Q: The target is a bacterial HTH TetR-type domain-containing protein, and the binder is a nanobody.

Target sequence: MAVTGKQEKTKYKLAESVKECMKTAPVDKITVKNIVESCGVTRQTFYRNFLDKYDLINWYFDKLVLQSFEQIGMGHTVGESLTRKFEFILNEKVFFTEAFRSDDRNSLKEHDFELILQFYTDLIAKKTSQPLGQELQFLLEMYCQGSVYMTVKWVLGGMKDTPREMSDKLVEAMPPKLAEVFGKLKLL

Starting nanobody: QVQLVETGGGLVQPGGSLRLSCTASGFSFYIRMMNWVRQAPGKGLEWLSGISSLVDVIYYADSVKGRFTISRDNAKNTLYLQMNSLQPDDTAVYFCARQDPRVSSGSFDYWGQGTQVTVSS

Predicted starting complex, target first:
Amino acid sequence: MAVTGKQEKTKYKLAESVKECMKTAPVDKITVKNIVESCGVTRQTFYRNFLDKYDLINWYFDKLVLQSFEQIGMGHTVGESLTRKFEFILNEKVFFTEAFRSDDRNSLKEHDFELILQFYTDLIAKKTSQPLGQELQFLLEMYCQGSVYMTVKWVLGGMKDTPREMSDKLVEAMPPKLAEVFGKLKLL
Amino acid sequence: QVQLVETGGGLVQPGGSLRLSCTASGFSFYIRMMNWVRQAPGKGLEWLSGISSLVDVIYYADSVKGRFTISRDNAKNTLYLQMNSLQPDDTAVYFCARQDPRVSSGSFDYWGQGTQVTVSS
Repeated sequence: MAVTGKQEKTKYKLAESVKECMKTAPVDKITVKNIVESCGVTRQTFYRNFLDKYDLINWYFDKLVLQSFEQIGMGHTVGESLTRKFEFILNEKVFFTEAFRSDDRNSLKEHDFELILQFYTDLIAKKTSQPLGQELQFLLEMYCQGSVYMTVKWVLGGMKDTPREMSDKLVEAMPPKLAEVFGKLKLL
Repeated sequence: QVQLVETGGGLVQPGGSLRLSCTASGFSFYIRMMNWVRQAPGKGLEWLSGISSLVDVIYYADSVKGRFTISRDNAKNTLYLQMNSLQPDDTAVYFCARQDPRVSSGSFDYWGQGTQVTVSS
């Protein structure tokens, strides 16, 4: 996937820097000064792009996750997209492990939940041309929370299941009425 | 700190056009569904339009469909509303509102202070 746009180029440079810092320090010990010095930009440049180091971590996390779902609804299933998600996580093992290990007050977990919930909500609404109903909203919210929990557990547990095994388990765990909706939309 | 700031309101003649902007800060703008809502004098809130860029979803209320166009620029953290063919009953305070994905429907967790649009001769 090619990176486009000047703003995104700088953001990716900062992301590569925080990944480099993560090799030698936990996130709690990484400072904005460490990040900007590692890639040769100013603190002003950092704050033009991100609120803090956690905003940067969340942004990079989102880019990887959204990249894994780029083909959903265009012929790819939820299972195929989840497999890609877990492959990207495995390929970025240091980043994801350090990000979740230092996730004080669960802000990254909550951010991941909000992203995935919004994504599936929008996907269903787009495919049905209707807003999500209350019953389906409840099921989707529950499923997304559980999915995030199990993803974090898998990451912090050393990623023992393969990407395909993780994907298969999460698809199987889908509530029946939610799975029926995804099936009708040709997303399963 | 989440902040939404609307600009672009003003006085316009019937049949005229205005473009509203909403600049967002303090959150990951690109992942959130963003909305325009208005409140006419002495009336309740009326939802107008919503947009998400995660899967390119756009909605319009029937009252503005065909006349209003919502858009966003994620690089600038800015939401837009292009309003054409304005009529006196479009006079209202226009708000930018962020969708809360954790509640089932129509719930907005942050609002701007609003910008006044007045359509009058």

How does this design sit on the target?

A: All structures and outcomes here are computed rather than measured, so real binding may differ. Numbering runs sequentially along each chain, without an antibody scheme.

The nanobody lies against a mostly helical surface. In CDR1, Tyr30 and Arg32 reach the target's acidic Asp62 and Glu114. In CDR2, Leu54 and Val55 cover a hydrophobic patch formed by target Leu66, Leu115, Phe119 and Leu123. In CDR3, Arg102 forms salt bridges with target Glu110 and Glu114.

Q: What happens with phenylalanine in place of Tyr30?

A: This CDR1 tyrosine rests against target Trp59, Asp62 and Leu66, and hydrogen-bonds to Asp62. Predicted binding is about the same, so the parent sequence, the best design so far, stays. Phenylalanine touches target Asp62, Lys63 and Leu66 without the hydrogen bond, suggesting that the hydroxyl is dispensable.

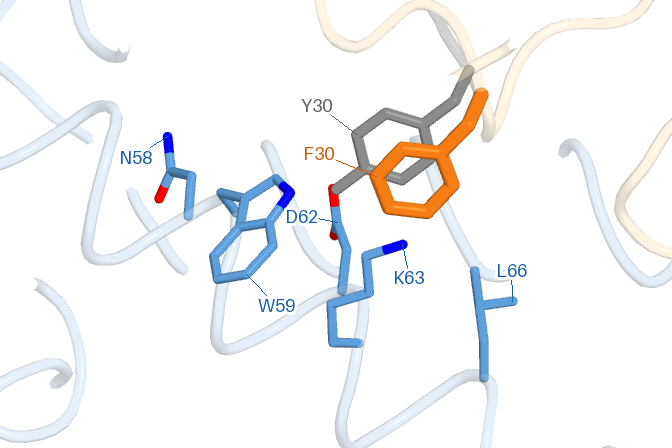
Phenylalanine (orange) in place of Tyr30 (gray), with target residues including Trp59, Asp62, Lys63 and Leu66 in blue. Only one of the repeated predictions is pictured each time, with dashes for its possible hydrogen bonds; some don't hold up in repeat predictions, and the text doesn't count them.

Q: And phenylalanine in place of Ser105?

A: This CDR3 serine has no consistent contact with the target. The mutation is predicted to boost binding and joins the parent sequence. The ring lies against Pro131 in a target loop, probably burying nonpolar surface that serine is too small to cover.

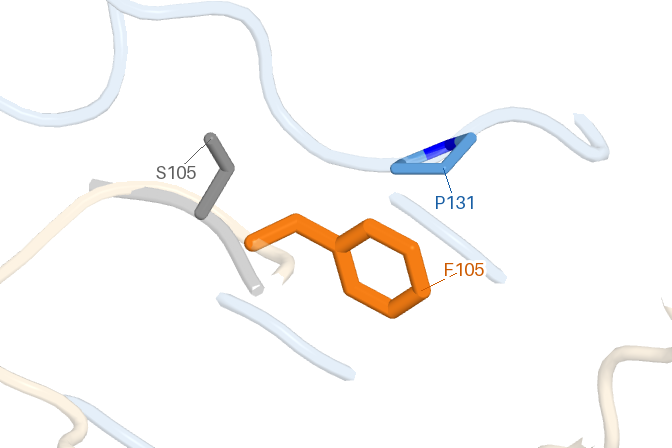
Phenylalanine in place of Ser105, beside target Pro131.

Q: What about glutamine in place of Leu54?

A: In CDR2, the leucine nestles among target Leu66, Leu115, Gln118 and Phe119. Predicted binding is far weaker. The model cannot place this variant reliably, so its contacts are unknown, but a polar amide would plausibly be costly to bury in such a greasy patch.

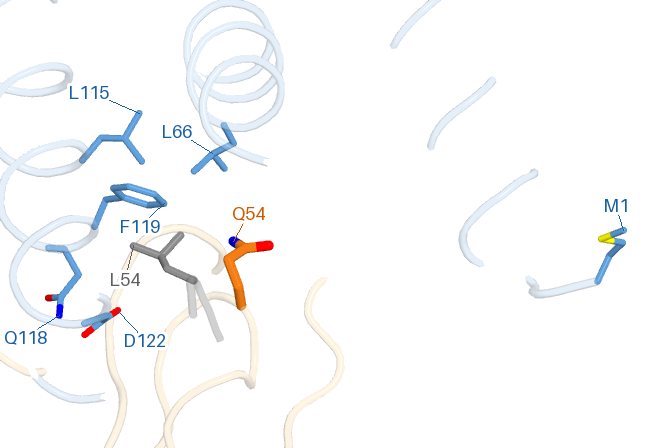
Glutamine in place of Leu54, with target Leu66, Leu115, Gln118 and Phe119.

Q: How does glutamate in place of Ser52 fare?

A: This CDR2 serine hydrogen-bonds to target Asp122. The variant is much less likely to bind, by the model, and no dependable arrangement of the complex emerges. A longer, negative side chain beside that aspartate could cause both crowding and repulsion.

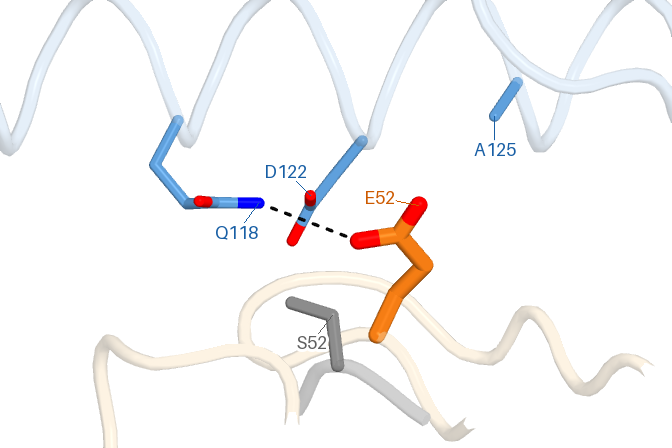
Glutamate in place of Ser52, with target Gln118, Asp122 and Ala125.

Q: What does arginine in place of Tyr30 do?

A: In the current parent sequence, the tyrosine touches and hydrogen-bonds to target Asp62. The predicted effect is roughly neutral, and tyrosine stays. Arginine forms salt bridges with target Asp55 and Asp62 and leans on Trp59. The cost of stripping water from those charges may cancel the gain.

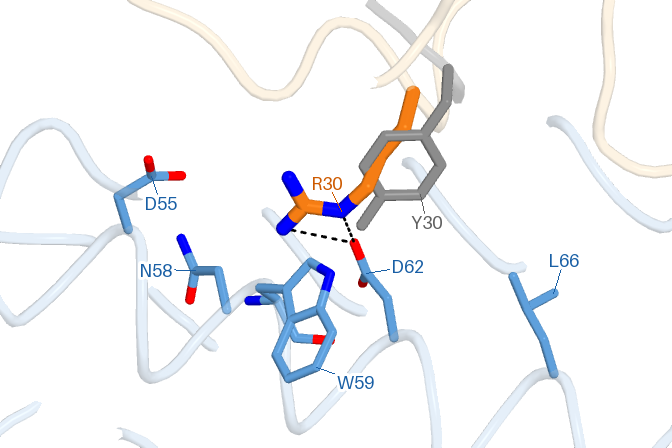
Arginine in place of Tyr30, with target Asp55, Trp59 and Asp62.

Q: And asparagine in place of Ser52?

A: The serine's partner is again target Asp122. This mutation is predicted to diminish binding greatly. Asparagine keeps the hydrogen bond, but binder Leu54 loses contact with target Leu115 and Gln118, and binder Val55 with target Phe119. The larger residue may lift CDR2 off the hydrophobic patch. Gains elsewhere, including a salt bridge from binder Asp56 to target Lys126, apparently cannot compensate.

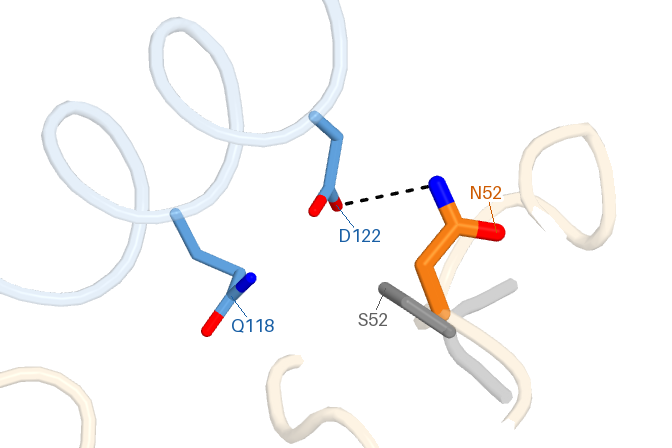
Asparagine in place of Ser52, with target Gln118 and Asp122.

Q: What follows from glutamate in place of Arg32?

A: This CDR1 arginine makes a salt bridge with target Glu114. The predicted effect is strongly negative. No trustworthy placement is available to inspect, but reversing the charge presumably turns attraction into repulsion.

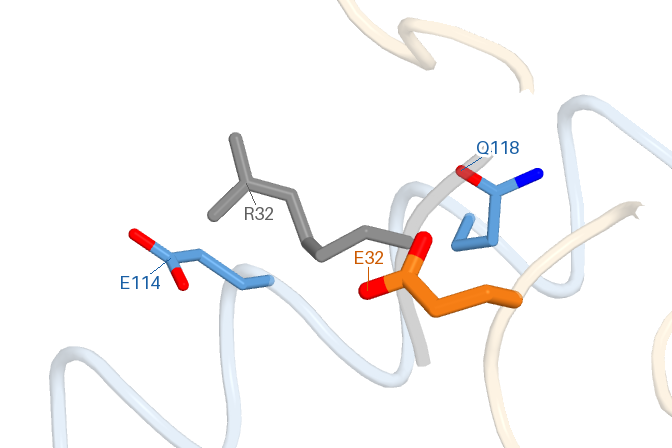
Glutamate in place of Arg32, with target Glu114 and Gln118.

Q: How about tyrosine in place of Leu54?

A: Leucine contacts target Leu66, Leu115, Gln118 and Phe119. With tyrosine, predicted binding is weaker. The ring keeps the hydrophobic partners but loses Gln118, while binder Ser52 touches target Asp122 without its hydrogen bond. The added bulk seems to disturb how the loop sits.

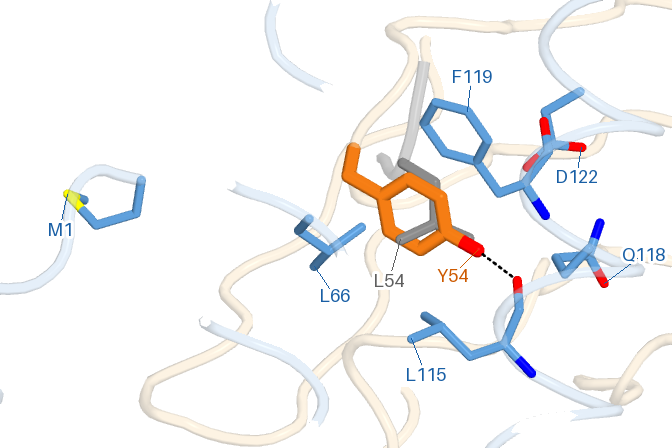
Tyrosine in place of Leu54, with target Leu66, Leu115, Gln118, Phe119 and Asp122.

Q: And tyrosine in place of Asp56?

A: This CDR2 aspartate only grazes target Lys126. The variant is about as likely to bind, by the model, and is not carried forward. A backbone hydrogen bond to that lysine appears at binder Tyr56 and disappears at binder Val55, which looks like an even trade.

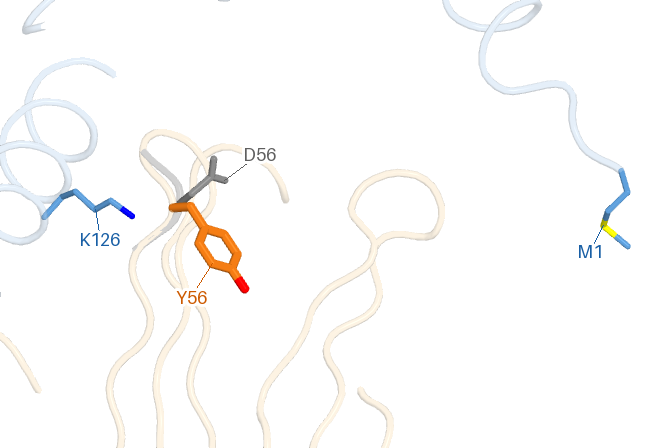
Tyrosine in place of Asp56, with target Met1 and Lys126.

Q: What happens with tyrosine in place of Arg32?

A: Arginine pairs with the charge of target Glu114. The mutation is predicted to diminish binding. Tyrosine hydrogen-bonds to the same glutamate, and contacts shift elsewhere, with binder Val57 leaving target Asp122. A neutral donor appears to replace the positive charge only partly, though it costs less than an acid.

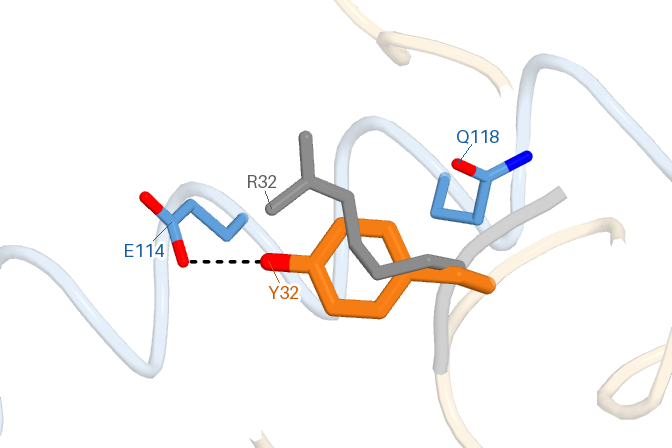
Tyrosine in place of Arg32, with target Glu114 and Gln118.

Q: What about glycine in place of Ser104?

A: This CDR3 serine just brushes target Gln134 and Gln137. Predicted binding is stronger, so the parent sequence now carries Gly104 alongside Phe105. Glycine makes only marginal contact with target Gln137, so the contacts do not explain the gain. Its backbone freedom may help the loop settle.

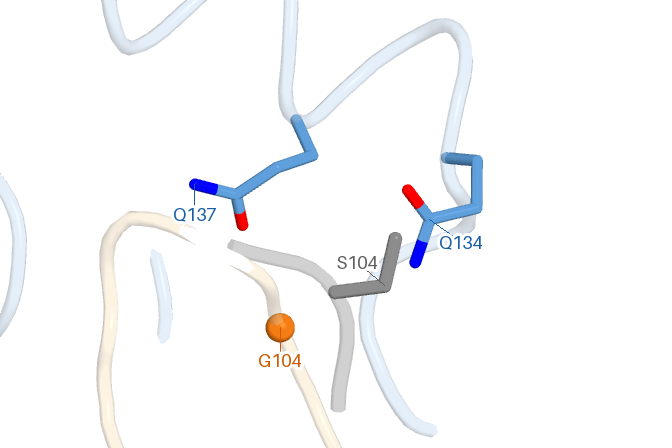
Glycine in place of Ser104, with target Gln134 and Gln137.

Q: And glycine in place of Ser28?

A: This CDR1 serine lightly touches target Asp55 and His111. By the model, the variant is far less likely to bind. Glycine has no lasting target contact. Elsewhere, binder Val57 and Tyr59 lose target Asp122 and Pro131 respectively, although other contacts form. The local contacts cannot account for so large an effect; perhaps serine helps hold CDR1 in shape.

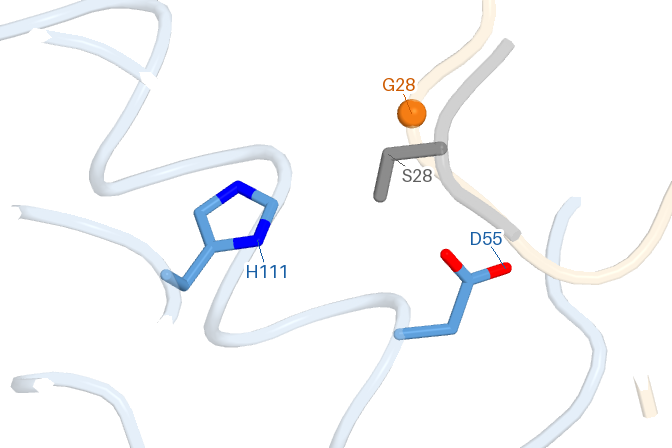
Glycine in place of Ser28, with target Asp55 and His111.

Q: How does isoleucine in place of Pro101 fare?

A: The CDR3 proline rests on target Leu117 and has a backbone hydrogen bond with target Gln137. The predicted effect is positive, and the mutation enters the parent sequence. Isoleucine keeps both interactions and also reaches target Glu114 and Gln118, while binder Met33 gains a backbone hydrogen bond to that Gln118. The branched side chain probably fills the space along the helix more fully.

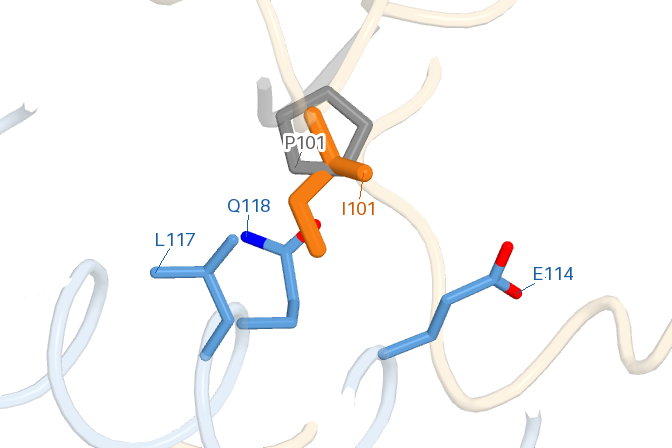
Isoleucine in place of Pro101, with target Glu114, Leu117 and Gln118.

Q: What does leucine in place of Ile31 do?

A: This CDR1 isoleucine sits against target Leu115 and Gln118. Predicted binding is weaker. Leucine retains target Leu115 but exchanges Gln118 for His111. Since the side chains are equal in size, the position of the branch probably matters.

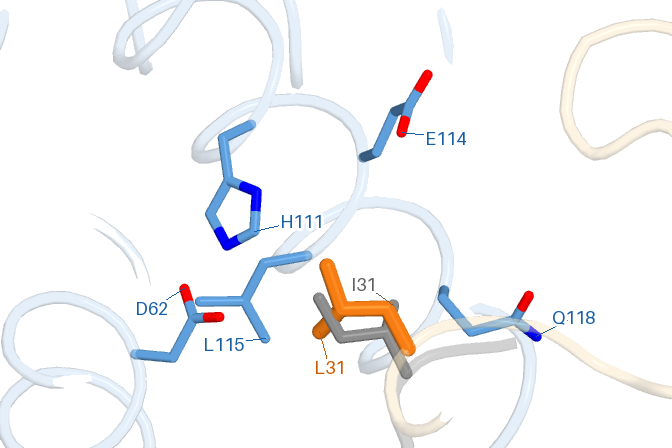
Leucine in place of Ile31, with target His111, Leu115 and Gln118.

Q: And tryptophan in place of Leu54?

A: Leucine still lies among target Leu66, Leu115, Gln118 and Phe119. The mutation is predicted to diminish binding sharply. Like tyrosine, tryptophan keeps the hydrophobic partners and loses Gln118, and binder Ile101 also comes away from target Glu114. The site seems too tight for a large ring.

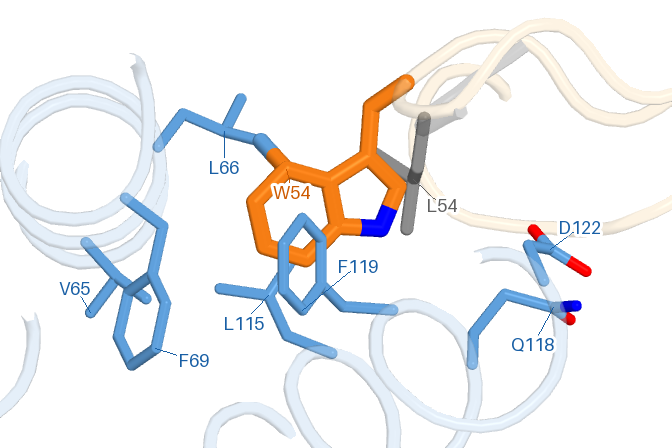
Tryptophan in place of Leu54, with target Leu66, Phe69, Leu115, Gln118 and Phe119.

Q: What about valine in place of Ile31?

A: Isoleucine touches target Leu115 and Gln118. Predicted binding is essentially unchanged, so the parent sequence stays. Valine holds only Leu115, and binder Ile101 loses target Glu114. Unlike leucine, valine shares isoleucine's branch next to the backbone, which may matter more here than reaching the glutamine.

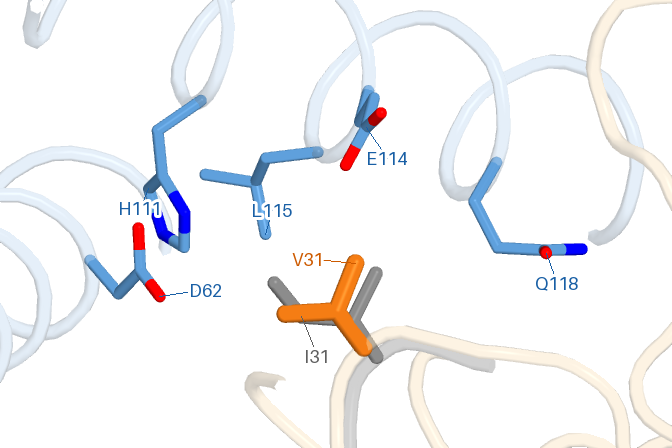
Valine in place of Ile31, with target Glu114, Leu115 and Gln118.

Q: Which design comes out best overall?

A: It combines isoleucine in place of Pro101, glycine in place of Ser104 and phenylalanine in place of Ser105, all in CDR3. Its predicted binding is far stronger than the starting design's, and its interface is modelled with confidence.

Final nanobody: QVQLVETGGGLVQPGGSLRLSCTASGFSFYIRMMNWVRQAPGKGLEWLSGISSLVDVIYYADSVKGRFTISRDNAKNTLYLQMNSLQPDDTAVYFCARQDIRVGFGSFDYWGQGTQVTVSS

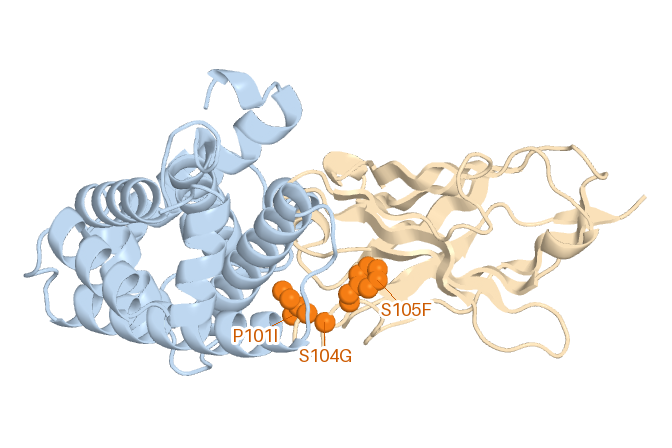
The whole final complex, with the target pale blue, the binder pale orange and the side chains that differ from the start as orange spheres.

Q: So what does this target want from a binder?

A: The predictions favor a closely fitted CDR2. Binder position 54 suits a medium-sized aliphatic side chain, leucine, against target Leu66, Leu115 and Phe119, and position 52 suits a small hydrogen-bond donor, serine, beside target Asp122.

In CDR1, they favor a positive charge at 32 facing target Glu114, a beta-branched residue at 31, and serine over glycine at 28. Position 30 accepts tyrosine, phenylalanine or arginine. In CDR3, they favor isoleucine at 101 against the helix around target Leu117, glycine at 104, and phenylalanine at 105 over target Pro131.

They argue against polar or bulky aromatic residues at binder position 54, larger side chains at 52, and removing or reversing the charge at 32. An added salt bridge alone does not ensure stronger predicted binding, particularly when hydrophobic packing is lost along the way.